Shaping a nanobody against a putative CheW

The nanobody in this run covers a surface of a putative CheW protein from Geobacteraceae made of a helix rich in glutamates, a neighbouring hydrophobic patch on strands, and the surrounding loops.

Target sequence: MKDGTKRLLIFNVQERRYALGLQDVAEVMEPPPTFPIPRAPGWFKGVMNFHGSLVSVLDLAKFLKIGSAVRPGKVLVLDRCIASLALMVDRVETIVSDDNVLGEVAGSEPMVAKVLNTADGEVKLLAVEALLAELEETMNREV

Starting nanobody: DVQLQASGGGSVQAGGSLRLSCVASQNLSNFISMGWYRQVPGSQRERVALILGSRITYAGSVEGRFTISRDNAKNSIYLQMNNLKPEDSAVYYCRAFMFGIYWGQGTQVTVSS

Both chains are numbered sequentially, so the positions do not follow an antibody numbering scheme. All structures here are predicted, and each outcome comes from comparing computed interfaces, with nothing measured. Every round makes changes to the running best, which at first is the starting nanobody. Changed residues always belong to the binder, and the partners they touch belong to the target.

Round 1 combines I32S and S54V. Ile32 in CDR1 lies lightly against target Phe44, Leu85 and Leu135, among others, while Ser54 in CDR2 grazes Cys81 and Ile82. What the pair produces is much weaker predicted binding, and it is dropped. The model cannot place this variant reliably. Losing a hydrophobic side chain beside a hydrophobic patch may be costly, but neither change is tested alone.

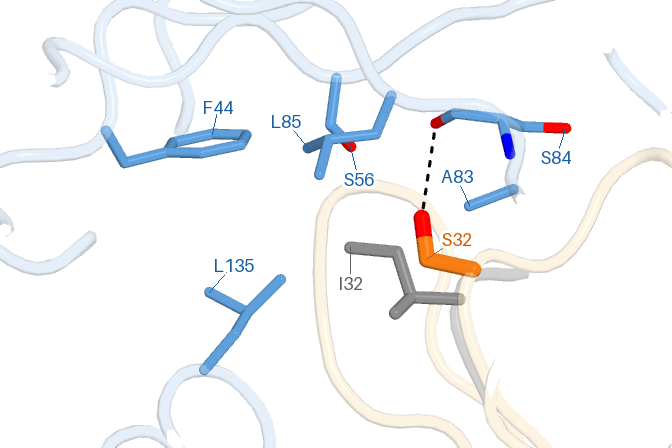
I32S near target Phe44, Leu85 and Leu135, with the old side chain gray, the new one orange and target residues blue. Only one of the repeated predictions is pictured each time, with dashes for its possible hydrogen bonds; some don't hold up in repeat predictions, and the text doesn't count them.

Round 2 makes R95L and F97R in CDR3. Arg95 forms a salt bridge with target Glu136 and a hydrogen bond with Asn140; Phe97 rests against Phe44, Leu135 and Met139. This binder is likely far looser than the running best and is discarded. No trustworthy complex emerges. Removing a charge from beside an acid and putting one among nonpolar residues could each be responsible.

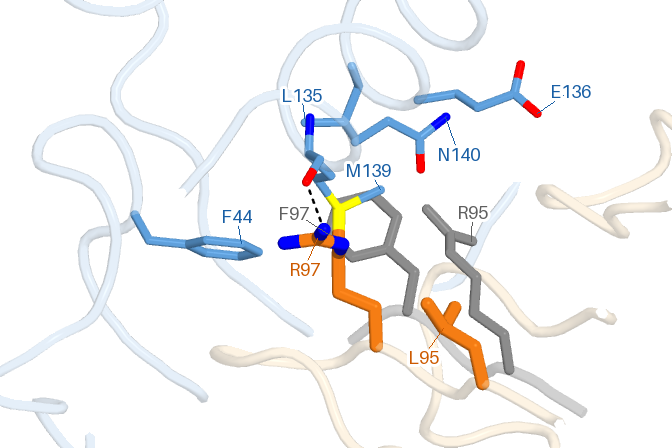
R95L and F97R with target Phe44, Leu135, Glu136, Met139 and Asn140.

Round 3 tries G53S in CDR2, where the glycine only brushes target Ile82. The variant's affinity is estimated to be close to that of the running best, so glycine stays. The serine makes hydrogen bonds to the backbone of Cys81 and Ile82. Such bonds may do little more than repay the cost of displacing water.

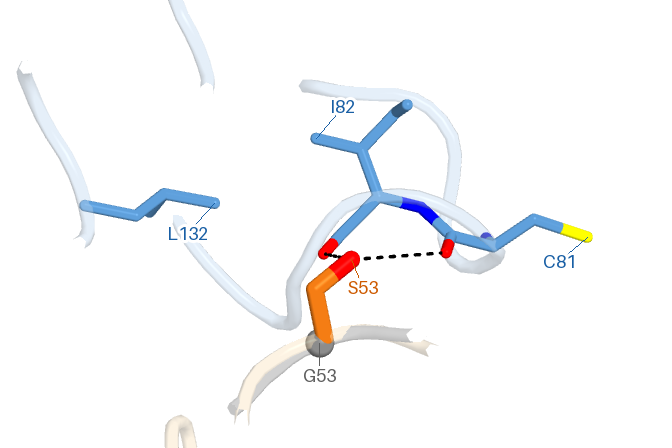
G53S beside target Cys81, Ile82 and Leu132.

Round 4 tests S33R in CDR1, replacing a serine that hydrogen-bonds to target Glu136. In the model, this appears to compromise binding severely, and it is not kept. The binder's placement becomes uncertain. Arginine complements glutamate in charge, but it is probably too long for a spot where a small hydroxyl already reaches.

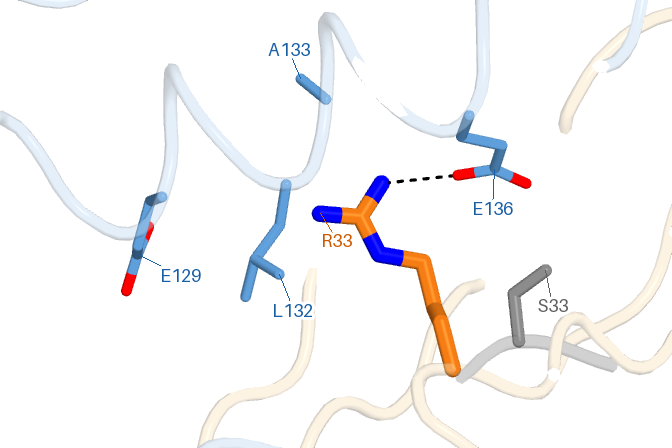
S33R near target Glu129, Leu132, Ala133 and Glu136.

Round 5 brings together L50V, G53S and I101L. Leu50 in CDR2 leans on target Glu136, Gly53 skims Ile82, and Ile101 in CDR3 contacts Met139 and Val143. The expected effect on affinity is detrimental, and the running best stands. Leu101 keeps the same partners and Ser53 bonds to the target backbone again, but Val50 hardly reaches Glu136. Binder Arg47 and Leu52 also lose contact with that glutamate, although Tyr37 gains a bond to it. The shorter valine is a plausible, unproven cause.

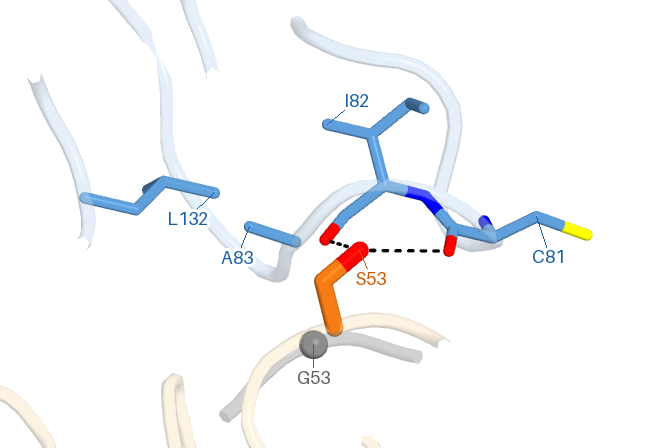
G53S with target Cys81, Ile82, Ala83 and Leu132.

Round 6 makes S29E, S54L and M98K. Ser29 in CDR1 sits loosely by target Arg80 and Ser84, Ser54 by Cys81 and Ile82, and Met98 in CDR3 packs against Val47 and Leu54. Introduce all three and the prediction shows no real shift in binding, so none is retained. Glu29 meets Arg80 and the new leucine meets Cys81, while Lys98 makes only faint contacts. Gains and losses may cancel.

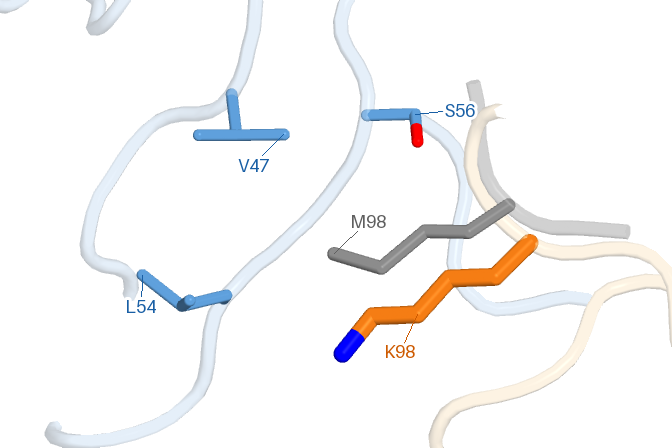
M98K near target Val47, Leu54 and Ser56.

Round 7 tries S54Y, again replacing the serine that grazes target Cys81 and Ile82. What it produces is essentially unaltered predicted binding, and the serine remains. The ring settles against Cys81, suggesting that this position has room for bulk but earns little from it.

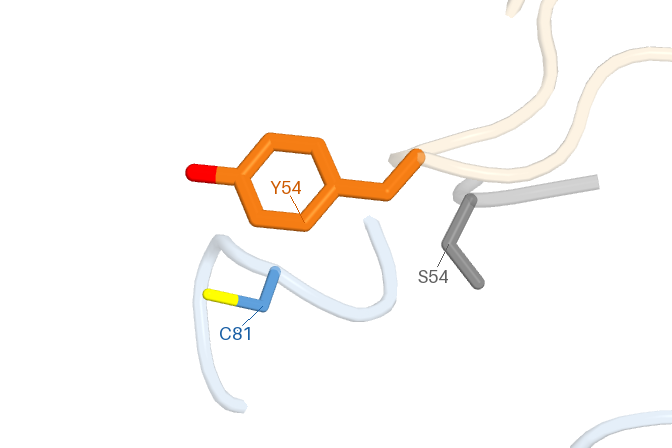
S54Y beside target Cys81.

Round 8 pairs S54R with I101N. Ser54 has its faint contacts with target Cys81 and Ile82, and Ile101 lies against Met139 and Val143. This binder is likely tighter and becomes the running best. Asn101 still packs against Met139 and adds a hydrogen bond to its backbone, whereas Arg54 just brushes Cys81. An amide may suit the end of a helix, where backbone carbonyls often lack partners, but the credit belongs to the pair.

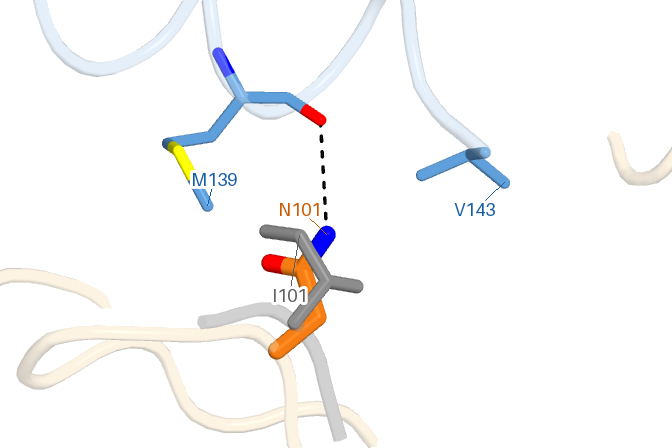
I101N with target Met139 and Val143.

Round 9 makes S29H and L50D. In the running best, Ser29 hydrogen-bonds to target Arg80 through both backbone and side chain, and Leu50 rests on Glu136. The variant's affinity is estimated to be far lower, and it is set aside. No dependable arrangement is found. Aspartate would probably repel Glu136, and histidine may also upset the bonds to Arg80.

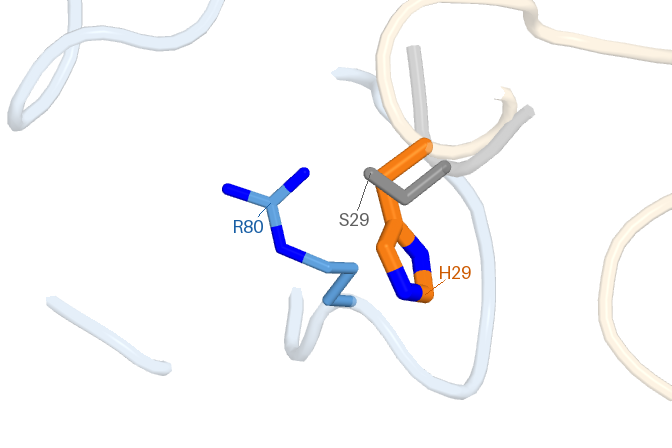
S29H beside target Arg80.

Round 10 tests F97Y, adding a hydroxyl to the ring that contacts target Phe44, Leu135 and Met139. The computation suggests that this badly compromises binding, so phenylalanine stays. Tyrosine keeps all three partners and binder Ile32 gains contact with Leu135, but Ser29 and Asn30 lose hydrogen bonds to target Arg80 and Ser84. The hydroxyl may fit this nonpolar site poorly and shift the binder enough to disturb CDR1.

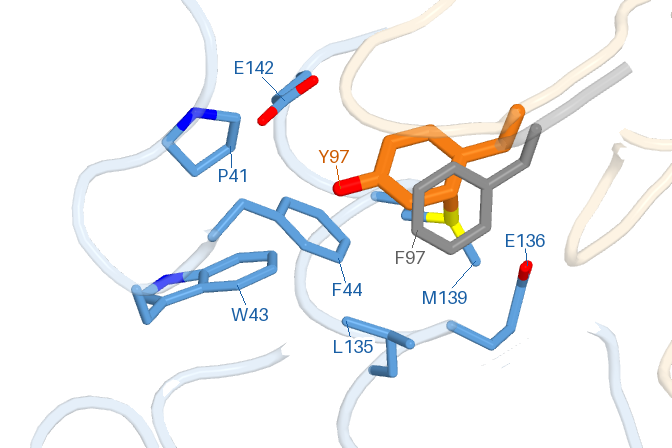
F97Y among target Pro41, Phe44, Leu135 and Met139.

Round 11 combines L52Y, R55Y and F97I. In CDR2, Leu52 touches target Leu132 and Arg55 forms a salt bridge with Glu129; Phe97 occupies its hydrophobic site. The predicted effect on affinity is strongly detrimental, and all three are dropped. Tyr52 spreads over Glu129, Leu132 and Ala133, Tyr55 touches Glu129 without pairing charges, and Ile97 loses Phe44. Some contacts form elsewhere, but binder Asn30 and Ser33 lose their bonds to target Leu54 and Glu136. Several losses may add up here.

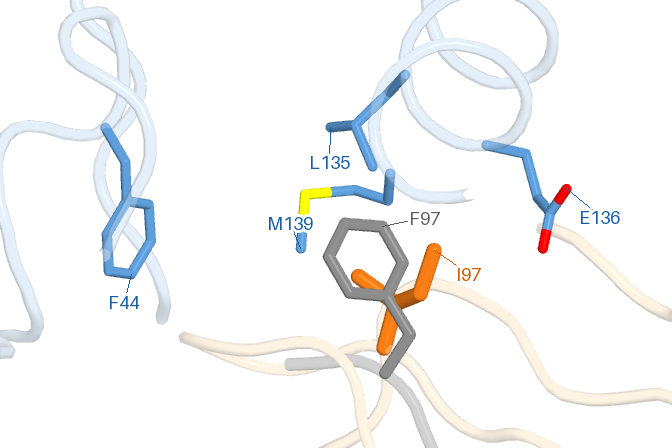
F97I with target Phe44, Leu135, Glu136 and Met139.

Round 12 makes S29D, S33R and R54G. Ser29 bonds to target Arg80, Ser33 bonds to Glu136, and Arg54 lightly meets Cys81. Introduce these and a steep decline in binding is predicted, leaving the running best unchanged. The model finds no convincing complex. S33R did the same alone, so it may be sufficient, and little can be learned about its companions.

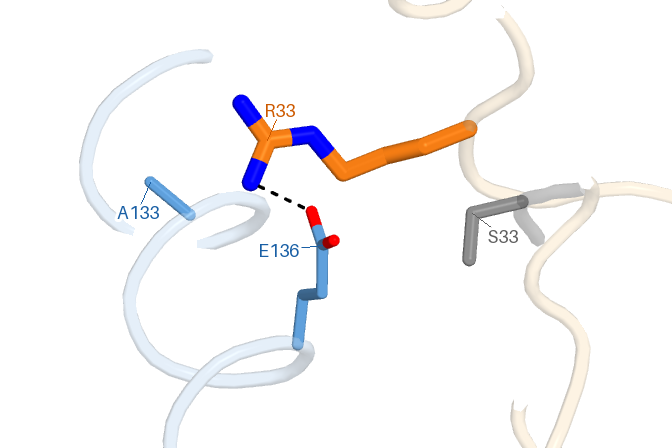
S33R near target Ala133 and Glu136.

Round 13 tries F97L, replacing the ring against target Phe44, Leu135 and Met139. What this produces is about the same predicted binding, and it is not adopted. Leucine retains only Met139, binder Ile32 picks up Leu135, and Met98 loses a backbone bond to target Ser56. Taken with the tyrosine result, this suggests that being nonpolar matters more here than being aromatic.

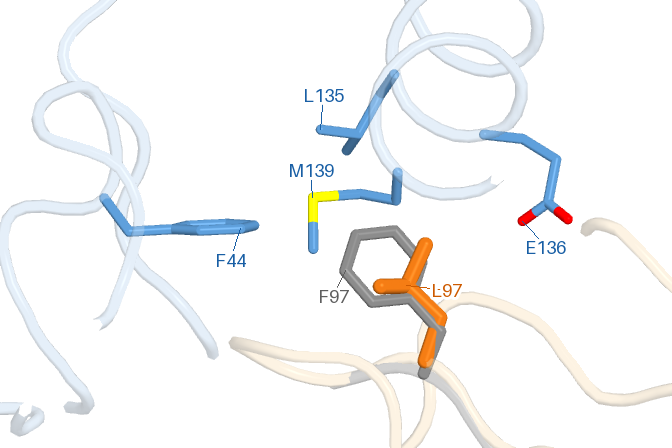
F97L among target Phe44, Leu135, Glu136 and Met139.

Round 14 returns to G53S, with the glycine now faintly touching target Cys81 and Ile82. This binder is likely tighter than the running best and takes its place. Ser53 packs against Ile82 and hydrogen-bonds to its backbone. The same change was neutral in round 3, before Arg54 and Asn101 were present, so its value seems to depend on the surrounding sequence.

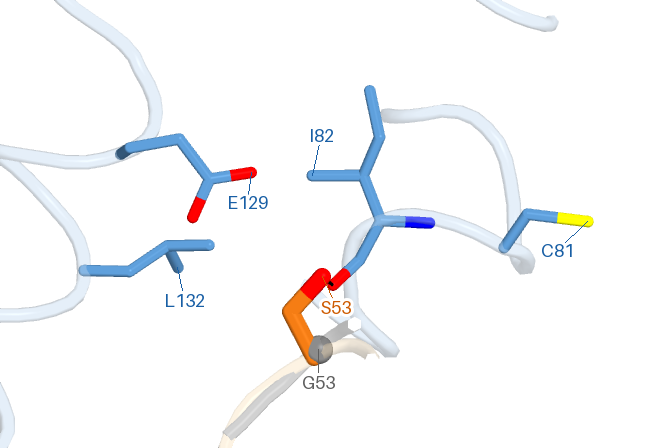
G53S beside target Cys81, Ile82 and Leu132.

Round 15 makes F31L, I32L and S53G. Phe31 in CDR1 skims target Ser84, Ile32 rests on Phe44, and Ser53 holds Ile82. The variant's affinity is estimated to be lower, and it is discarded. Leu31 stays marginal, Leu32 moves to Leu85, Leu135 and Met139, and Gly53 gives up the serine's bond. Despite new contacts elsewhere, binder Ser33 and Arg95 lose their links to Glu136. Undoing the previous gain probably contributes, though the CDR1 changes may too.

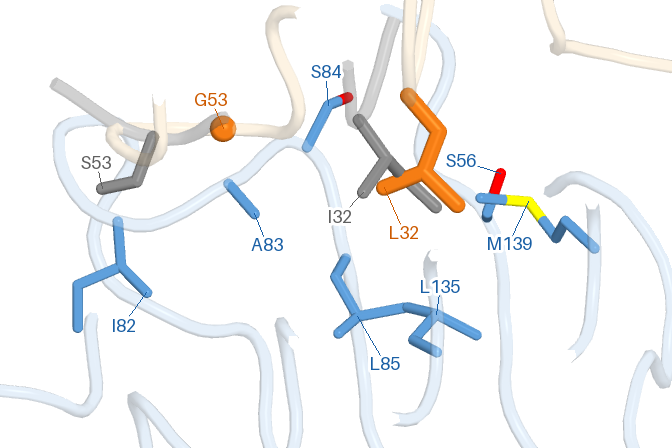
I32L and S53G with target Ile82, Leu85, Leu135 and Met139.

Round 16 combines M34L, R55K and G100I. Met34 in CDR1 and Arg55 have no steady partner in the running best, and Gly100 in CDR3 just grazes target Met139. In the model, the trio appears to boost binding, and it is carried forward. Leu34 remains out of contact, Lys55 forms a salt bridge with Glu129, and Ile100 lies against Arg39 and Ala40. Both the charge pair and the added packing could help, and their shares cannot be separated.

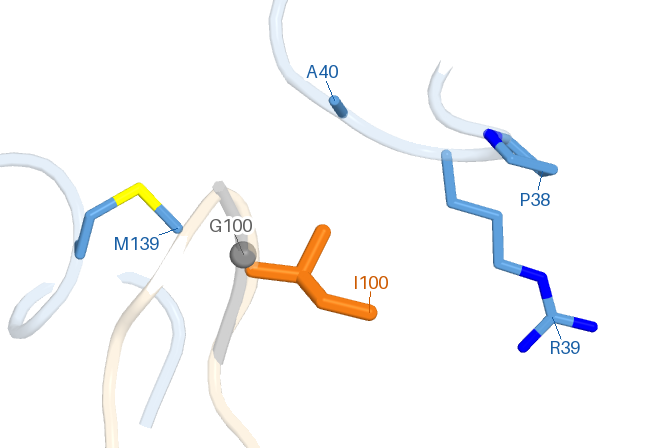
G100I near target Pro38, Arg39, Ala40 and Met139.

Round 17 tests F99I in CDR3, where the ring contacts target Ile37, Phe44 and Val47. The expected effect on affinity is beneficial, making this the running best. Isoleucine keeps those partners and adds Ala40, Gly46 and Ser56. Binder Met98 regains target Leu54 while losing a backbone bond to Ser56, and Ile100 reaches Ile37. A compact, branched side chain seems to nestle into this patch better than a flat ring.

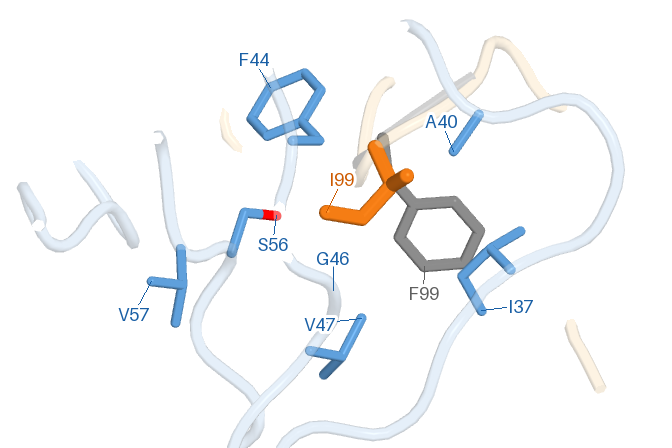
F99I among target Ile37, Ala40, Phe44, Gly46, Val47 and Ser56.

Round 18 tries S53P, replacing the serine bonded to the backbone of target Ile82. Introduce it and predicted binding declines, so serine is kept. Proline packs against Cys81 and Ile82 but cannot donate a hydrogen bond. Binder Arg47 and Leu52 also lose contact with Glu136, perhaps because the rigid ring reshapes CDR2.

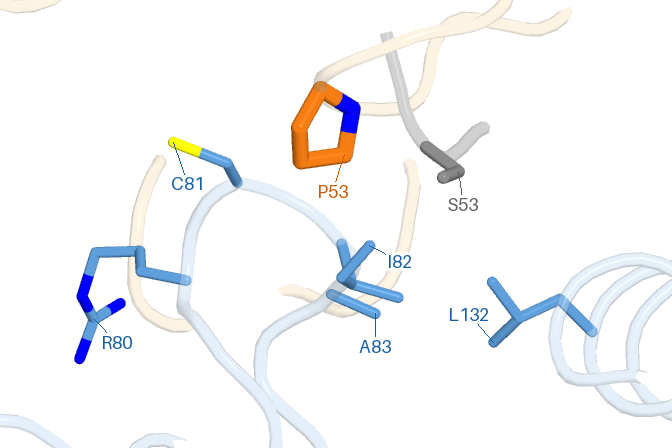
S53P beside target Cys81, Ile82 and Leu132.

The best design overall is that of round 17, carrying M34L, G53S, S54R, R55K, F99I, G100I and I101N. Its interface is modelled with confidence, and it is predicted to bind far better than the start.

Final nanobody: DVQLQASGGGSVQAGGSLRLSCVASQNLSNFISLGWYRQVPGSQRERVALILSRKITYAGSVEGRFTISRDNAKNSIYLQMNNLKPEDSAVYYCRAFMIINYWGQGTQVTVSS

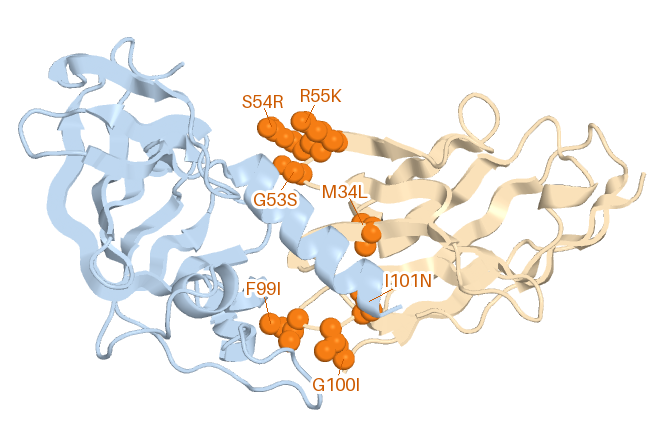
The final complex, with the target pale blue, the binder pale orange and side chains that differ from the start as orange spheres.

Against the target's acidic helix, the predictions favor positive charges at binder positions 47, 55 and 95, facing Glu129, Glu136 and Glu137. Around Glu136 they also favor keeping a small serine at 33 and leucines at 50 and 52. On the hydrophobic patch, they favor phenylalanine or leucine at 97 and isoleucine at 99, flanked by Ile32, Met98 and Ile100. At the edges, they favor small polar side chains: Ser29 for target Arg80, Ser53 for the backbone of Ile82, and Asn101 for the backbone of Met139. Position 54 tolerates several large side chains.

The clearest changes to avoid, on these predictions, are arginine at 33, tyrosine at 97 and proline at 53. An acid at 50 and a charge at 97 are also suspect, though each is tried only alongside another change.